Researcher: A lysine on a target loop, paired with aspartates from the binder, is the landmark of this site. The target is a BlaI/MecI/CopY family transcriptional regulator from Dubosiella, possibly just one domain of it, and the binder is a nanobody.

The target sequence is MKILTGREFEVMKVIWDANKSLSAGEIQNKLPDLSIYSVQQVLRKLLKDGFVYIEKSKIQVKALTRFFAPVIKESDYVHSFISPQSSFEIASWLIQETQDKEAIQRIEKLIREKKKEWESLDE

The starting nanobody is QVQLQESGGGLVQAGGSLRLSCAASGSVAEMLRVDWDRQAPGKQRELVATIFIPGITKYADSVKGRFTISRDNAKNTVYLQMNSLKPEDTAVYYCNAQRYESETDIYDYWGQGTQVTVSS

Here is the predicted structure of the unmutated complex.
């Protein structure tokens, strides 16, 4: 997976943190140190590298405003570069720091499922 | 202006295979994404498969493992290989694409569709 540059990562972080697709203007509003032109050039690169996509128009015409969404999840990007040891340390830190009881229950379910898998292999 | 023309549809028995083609009048290497959508009678249009400019592909869950999207830049054609066809795959299949037409303007292009009918 290609490594994002500093500016590319800043743009991707805005997109990953959004709960919706964003226009270039909405992205630029979150990154006031970048011009709209700079944001558009970064988005062009991210499109070509396959990090983001543009929602298609339901009408076969040019759309006036385009909305960008991530192709690749932030977790997939991070996971592609980190070692198994670092992944364990991050997971341990998350468990120790979280205030989200539902997240702990989901993790516990994953652990139970993994243990069942190992029990079937002990035969 | 880019024109898209689908072909390869037809009648096939369940379990059979078809390959759809989407021929473009412009360079498919420059398409930011090319999609295959389908629409069955009385149903909403459904995204089936996407190929993005670097070659990353995505599929609807209903077709994953059975359908493969691919691109031939030399022929300016995108393909949808459809294997293990089911009656539920019966629909009109449309290709559509996005491309920059200027530094900032991106256009959507749509084909007219090709009918796929899967008999039981």

Modeller: Every structure and outcome here is computed, not measured. Numbering runs sequentially along each chain, with no antibody scheme, and changes are always in the binder. That lysine is the target's K56, which forms salt bridges with the binder's D35 and D37. The starting nanobody is our working design until a mutant overtakes it.

Researcher: What happens with F to Y at position 52, I to K at 56 and I to Y at 106?

Modeller: That mutant comes out far behind in the prediction. In the working design, CDR2's F52 rests against the target's Y53 and V71, and its I56 against the target's G50. CDR3's I106 touches the target's I54 and hydrogen-bonds through its backbone to R66. Adding polarity or bulk to these nonpolar side chains may spoil the fit, but the mutant has no reliable placement to inspect.

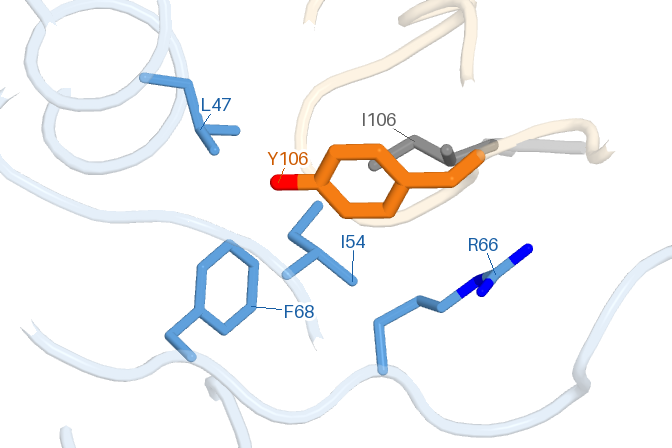
I to Y at position 106, overlaid on the working design's pose near the target's I54 and R66, with the old side chain gray, the new one orange and target residues blue. Each close-up shows one of several predicted models, with close polar atoms joined by dashes; only those that persist from model to model count as bonds in the text.

Researcher: And I to T at both 53 and 56, with Y to R at 109?

Modeller: It also lands far behind, with no dependable pose. The CDR2 isoleucines lie against the target's K48 and G50, and threonine offers less nonpolar surface. The binder's Y109 has no steady target contact, though it could matter to CDR3's shape.

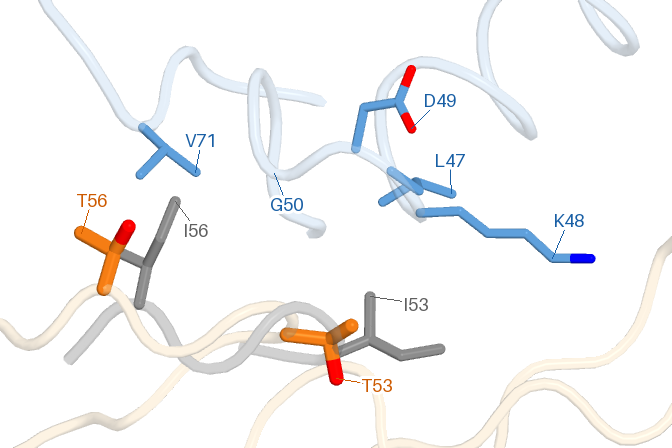
I to T at positions 53 and 56, with the target's K48, D49 and G50.

Researcher: How about N to E at 96, D to I at 108 and Y to H at 109?

Modeller: The prediction puts it far behind and cannot settle its position. The binder's N96 only grazes the target's K56, whereas D108 makes a salt bridge with the target's R66 and a hydrogen bond to the S57 backbone. An isoleucine side chain can do neither, making that change a suspect.

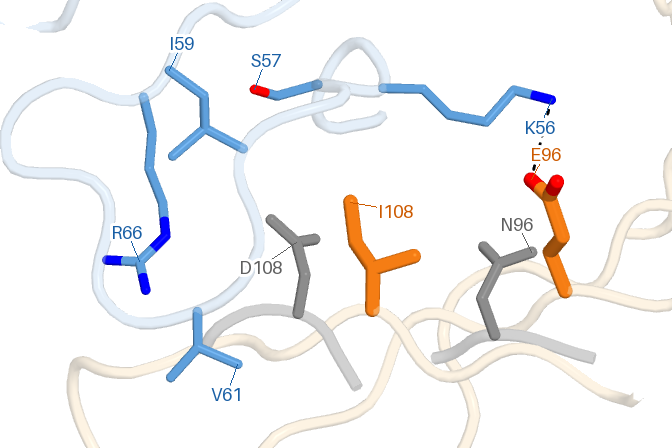
D to I at position 108 and N to E at 96, with the target's K56, S57 and R66.

Researcher: Suppose we take Y to W at 100, E to F at 103 and D to Y at 108.

Modeller: That comes out far behind, without a trustworthy pose. The binder's Y100 lies against R44 and L47 on a target helix, while E103 hydrogen-bonds to the target's Q41 and, through its own backbone, to R44. The mutant adds bulk and strips negative charge from CDR3, which seems a poor match for a surface bearing arginines.

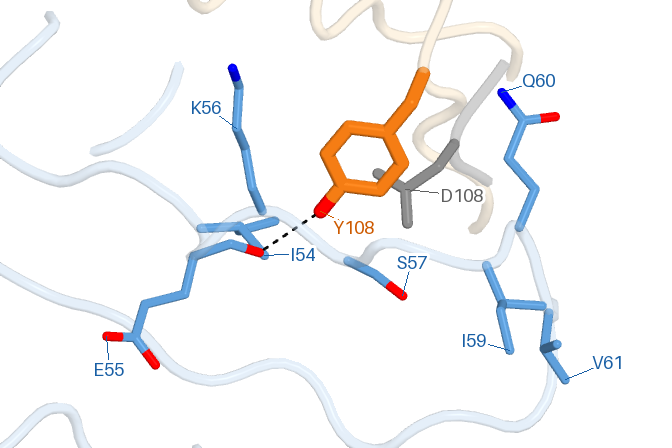
D to Y at position 108, with the target's K56, S57 and I59.

Researcher: What about Y to F at position 107 alone?

Modeller: It comes out about level in the prediction, so we keep tyrosine. Either ring leans on the target's K62, suggesting that the hydroxyl contributes little.

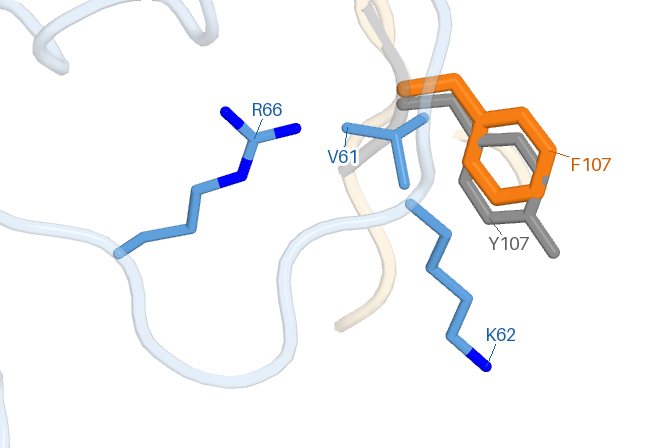
Y to F at position 107, with the target's V61, K62 and R66.

Researcher: Where do I to D at 53, Y to L at 100 and D to I at 108 leave us?

Modeller: Far behind, with the binder's placement uncertain. Aspartate might seem a partner for the target's K48, but the binder's I53 meets that lysine by packing. The mutant also gives up the ring beside the target's helix and the charge facing R66, so the causes are tangled.

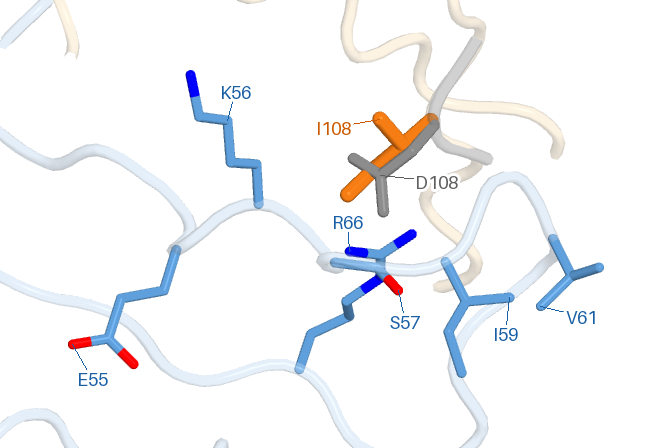
D to I at position 108, overlaid on the working design's pose near the target's S57 and R66.

Researcher: Consider E to A at 103, D to N at 108 and Y to S at 109.

Modeller: This mutant trails far behind and finds no convincing pose. Alanine cannot hydrogen-bond to the target's Q41. Asparagine keeps aspartate's size but cannot form the salt bridge with the target's R66. Lost charge is a plausible cause, though no change is isolated.

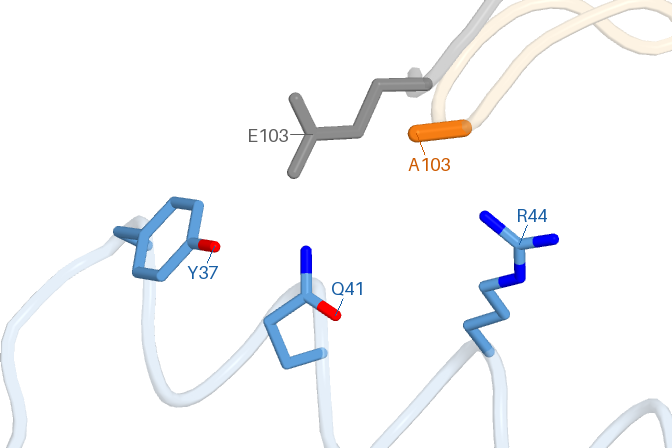
E to A at position 103, with the target's Y37, Q41 and R44.

Researcher: How does R to E at position 33 fare?

Modeller: It comes out far behind in the prediction. CDR1's R33 sits near the target's K56, a like charge, so reversal looks attractive on paper. But R33 also hydrogen-bonds to the backbone of the target's I54, and a glutamate side chain cannot donate such a bond. It would also add negative charge near the binder's D35. Both explanations are inferences, since the mutant's pose is unresolved.

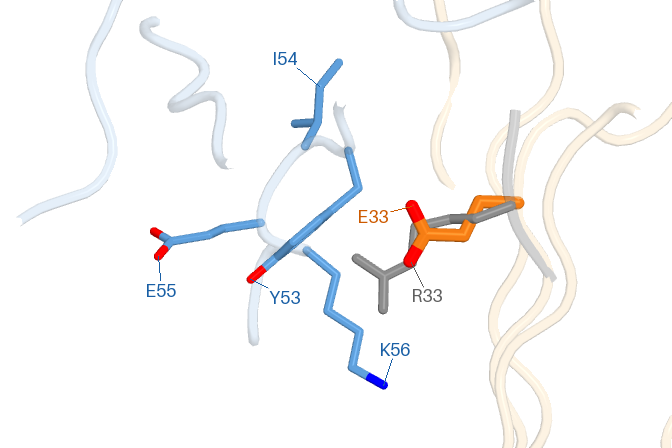
R to E at position 33, overlaid on the working design's pose near the target's I54 and K56.

Researcher: Take F to W at 52, D to E at 105 and D to Q at 108.

Modeller: The prediction leaves it far behind, with no credible arrangement. Tryptophan may crowd the target's Y53 and V71, and glutamine removes the charge that pairs with R66. The binder's D105 has no lasting target contact in the working design.

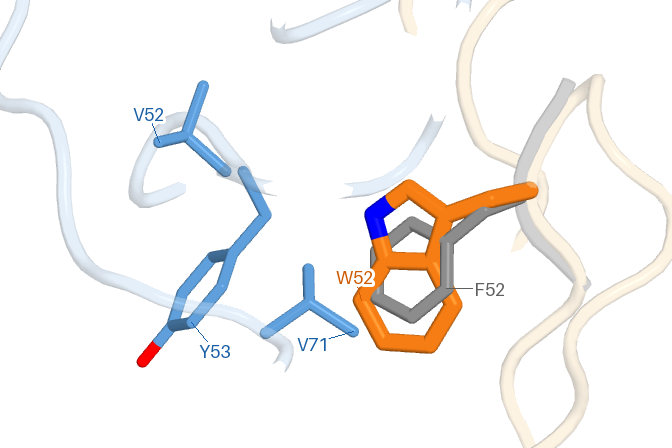
F to W at position 52, overlaid on the working design's pose near the target's Y53 and V71.

Researcher: And E to L at position 103 by itself?

Modeller: It comes out plainly behind. Leucine keeps the backbone hydrogen bond to the target's R44, which needs no particular side chain, but loses the bond to Q41. I infer that this spot prefers a polar, probably acidic, side chain.

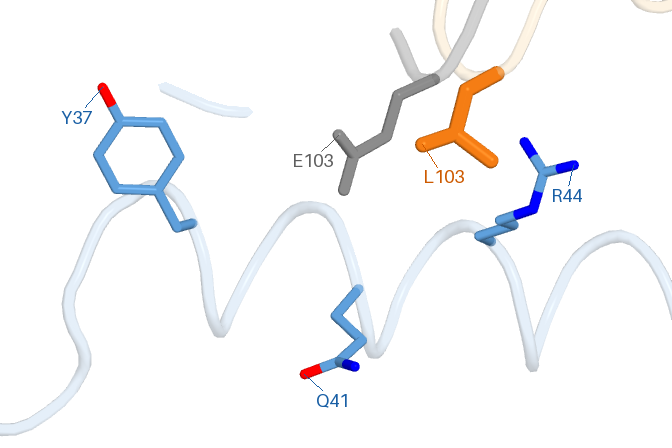
E to L at position 103, with the target's Y37, Q41 and R44.

Researcher: What of F to L at 52, D to E at 105 and D to T at 108?

Modeller: That combination falls far behind and cannot be placed reliably. Leucine lacks the flat ring that meets the target's Y53, and threonine offers R66 no charge. With position 108 changed too, this says little about 52 alone.

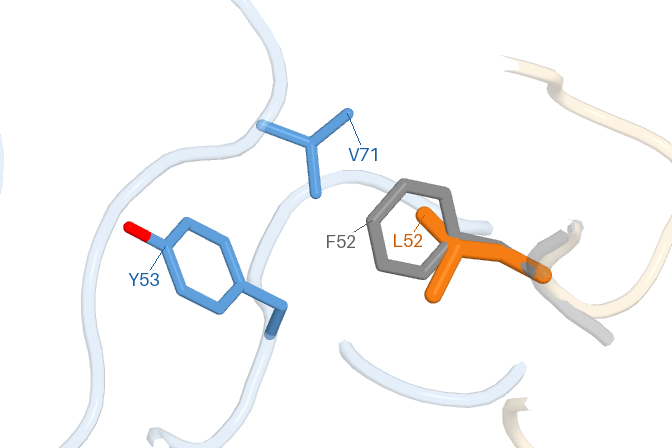
F to L at position 52, overlaid on the working design's pose near the target's Y53 and V71.

Researcher: How about Y to R at 100, D to S at 105 and Y to G at 107?

Modeller: Far behind in the prediction, with no settled pose. Arginine would bring positive charge beside the target's R44 and K48, while glycine removes the ring against K62 and may loosen CDR3.

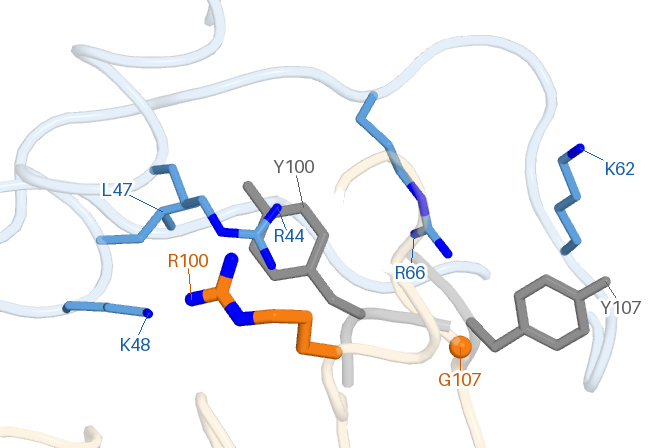
Y to R at position 100 and Y to G at 107, overlaid on the working design's pose near the target's R44, L47 and K62.

Researcher: What does D to W at position 108 do alone?

Modeller: It puts the mutant far behind, and the pose becomes unreliable. Here one change suffices. Tryptophan cannot replace the salt bridge to the target's R66, and its bulk may disturb the loop around S57. A need for a small acidic side chain would fit every mutant so far at this position.

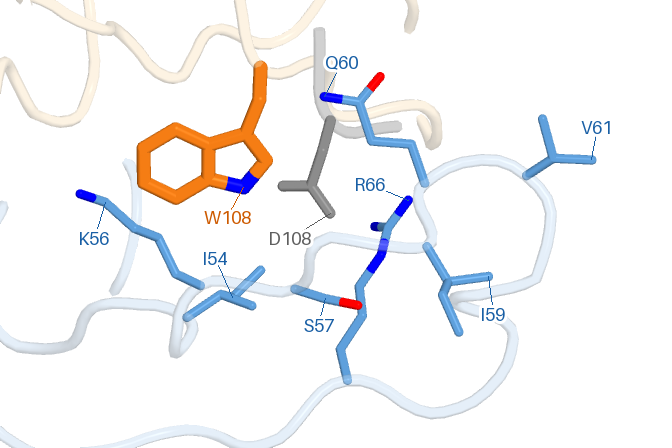
D to W at position 108, with the target's S57, I59 and R66.

Researcher: Try K to R at 58, Y to W at 100 and D to I at 108.

Modeller: The mutant comes out far behind, its placement in doubt. CDR2's K58 touches the target's V71 and hydrogen-bonds to its backbone, which arginine could also do. Losing the binder's D108 might explain the result, so the other changes cannot be judged.

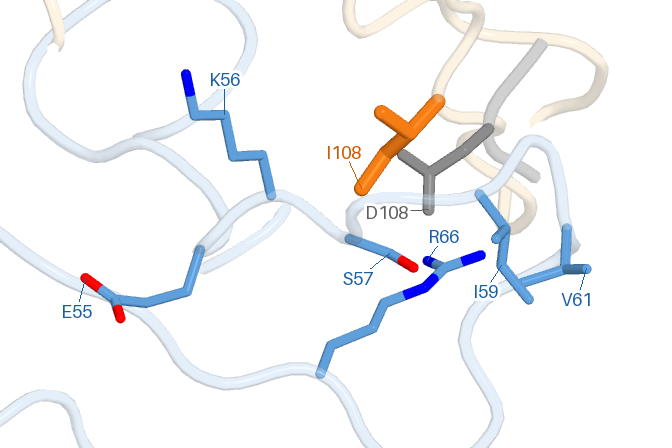
D to I at position 108, with the target's K56, S57 and R66.

Researcher: And R to G at 33, I to F at 56 and Y to R at 100?

Modeller: They leave it far behind, with no firm pose. Glycine has no side chain to reach the target's I54 backbone, phenylalanine adds bulk against G50, and arginine may repel R44. Any of these could contribute.

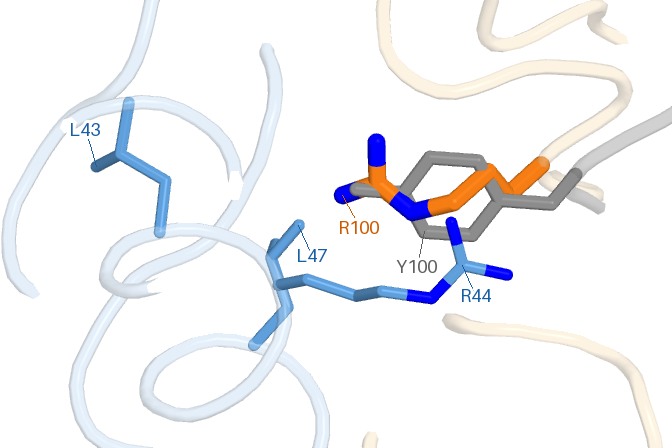
Y to R at position 100, overlaid on the working design's pose near the target's R44 and L47.

Researcher: What happens with P to N at 54, Y to F at 100 and T to D at 104?

Modeller: This mutant comes out plainly ahead in the prediction and becomes the working design. The binder's P54 simply rests against the target's D49 and G50, whereas N54 hydrogen-bonds to the G50 backbone while still touching that residue. F100 keeps the contacts with the target's R44 and L47 and adds K48. Position 104 goes from brushing the target's Q40 to brushing R44, where negative charge may suit. The binder's D35 and E103 also gain packing against the target's K56 and R44, respectively. No single change can take the credit.

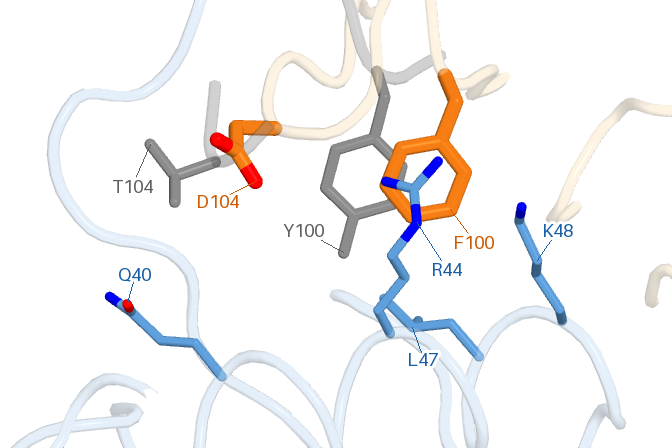
Y to F at position 100 and T to D at 104, with the target's Q40, R44, L47 and K48.

Researcher: From there, what about L to A at 32, R to S at 33 and I to Y at 106?

Modeller: It drops far behind, without a dependable pose. CDR1's L32 touches the target's L47, and R33 now lies against the target's Y53 while bonding to the I54 backbone. Shorter side chains probably reach neither. Tyrosine may also crowd the space the binder's I106 fills beside the target's I54 and R66.

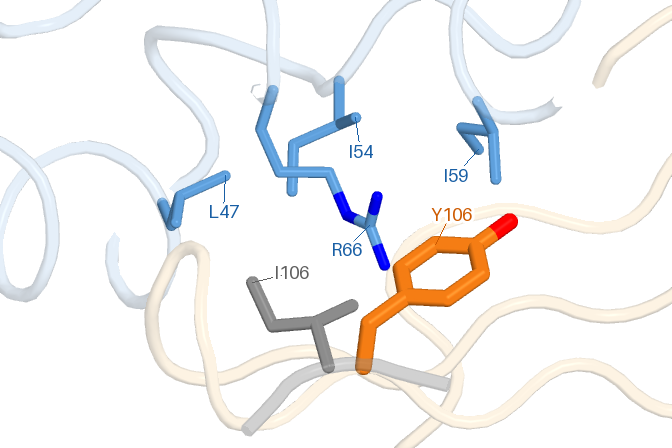
I to Y at position 106, with the target's L47, I54 and R66.

Researcher: And K to R at position 58 alone?

Modeller: It comes out plainly ahead in the prediction, so we carry it forward. Lysine hydrogen-bonds to the backbone of the target's V71, while arginine reaches the backbones of both P70 and V71. Its broad guanidinium group probably suits neighboring backbone oxygens. The earlier mutant containing this change likely suffered from its other changes.

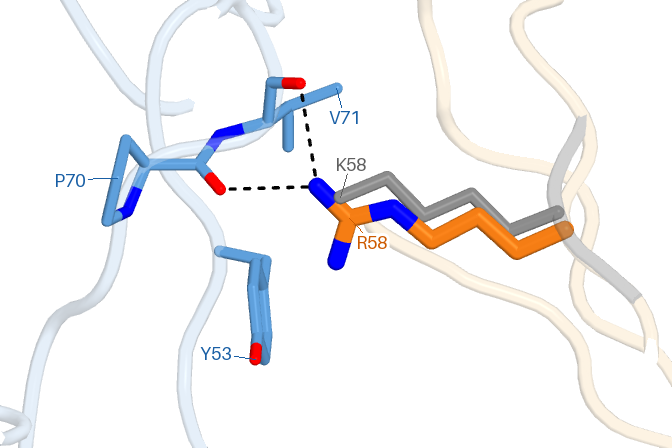
K to R at position 58, with the target's Y53, P70 and V71.

Researcher: Which design stands best overall?

Modeller: The one combining P to N at 54, K to R at 58, Y to F at 100 and T to D at 104. It comes out far ahead of the start in the prediction, although its modelled interface is only moderately confident.

Its sequence is QVQLQESGGGLVQAGGSLRLSCAASGSVAEMLRVDWDRQAPGKQRELVATIFINGITRYADSVKGRFTISRDNAKNTVYLQMNSLKPEDTAVYYCNAQRFESEDDIYDYWGQGTQVTVSS

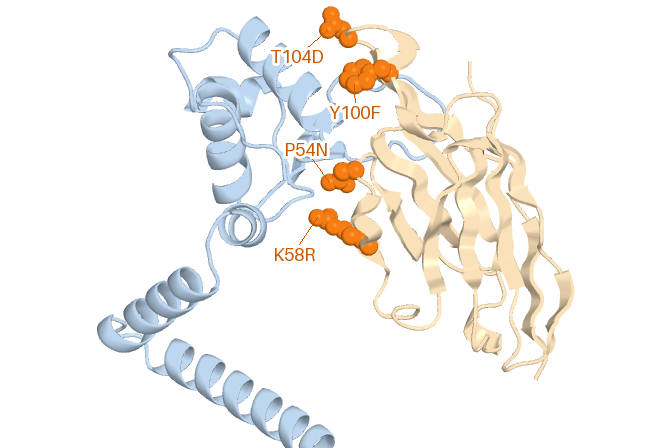
The whole final complex, with the target pale blue, the binder pale orange and side chains that differ from the start as orange spheres.

Researcher: What does this target want from a binder?

Modeller: The predictions favor acidic side chains facing its basic residues. In the final model, the binder's D108 pairs with the target's R66, D35 and D37 with K56, E103 with R44, and D105 with K62. Single changes support only 108 and 103 among these.

They also favor hydrogen-bond donors for the target's exposed backbone: arginine at binder position 33 for I54, arginine at 58 for P70 and V71 and, less certainly, asparagine at 54 for G50. Packing comes from the binder's F100 against the target's helix, F52 against Y53 and V71, and leucine or isoleucine at 32, 53, 56 and 106, though none is tested alone. At 107, tyrosine and phenylalanine serve about equally.

The predictions argue against replacing the binder's D108, making 103 nonpolar, or reversing the charge at 33 just because a target lysine is nearby.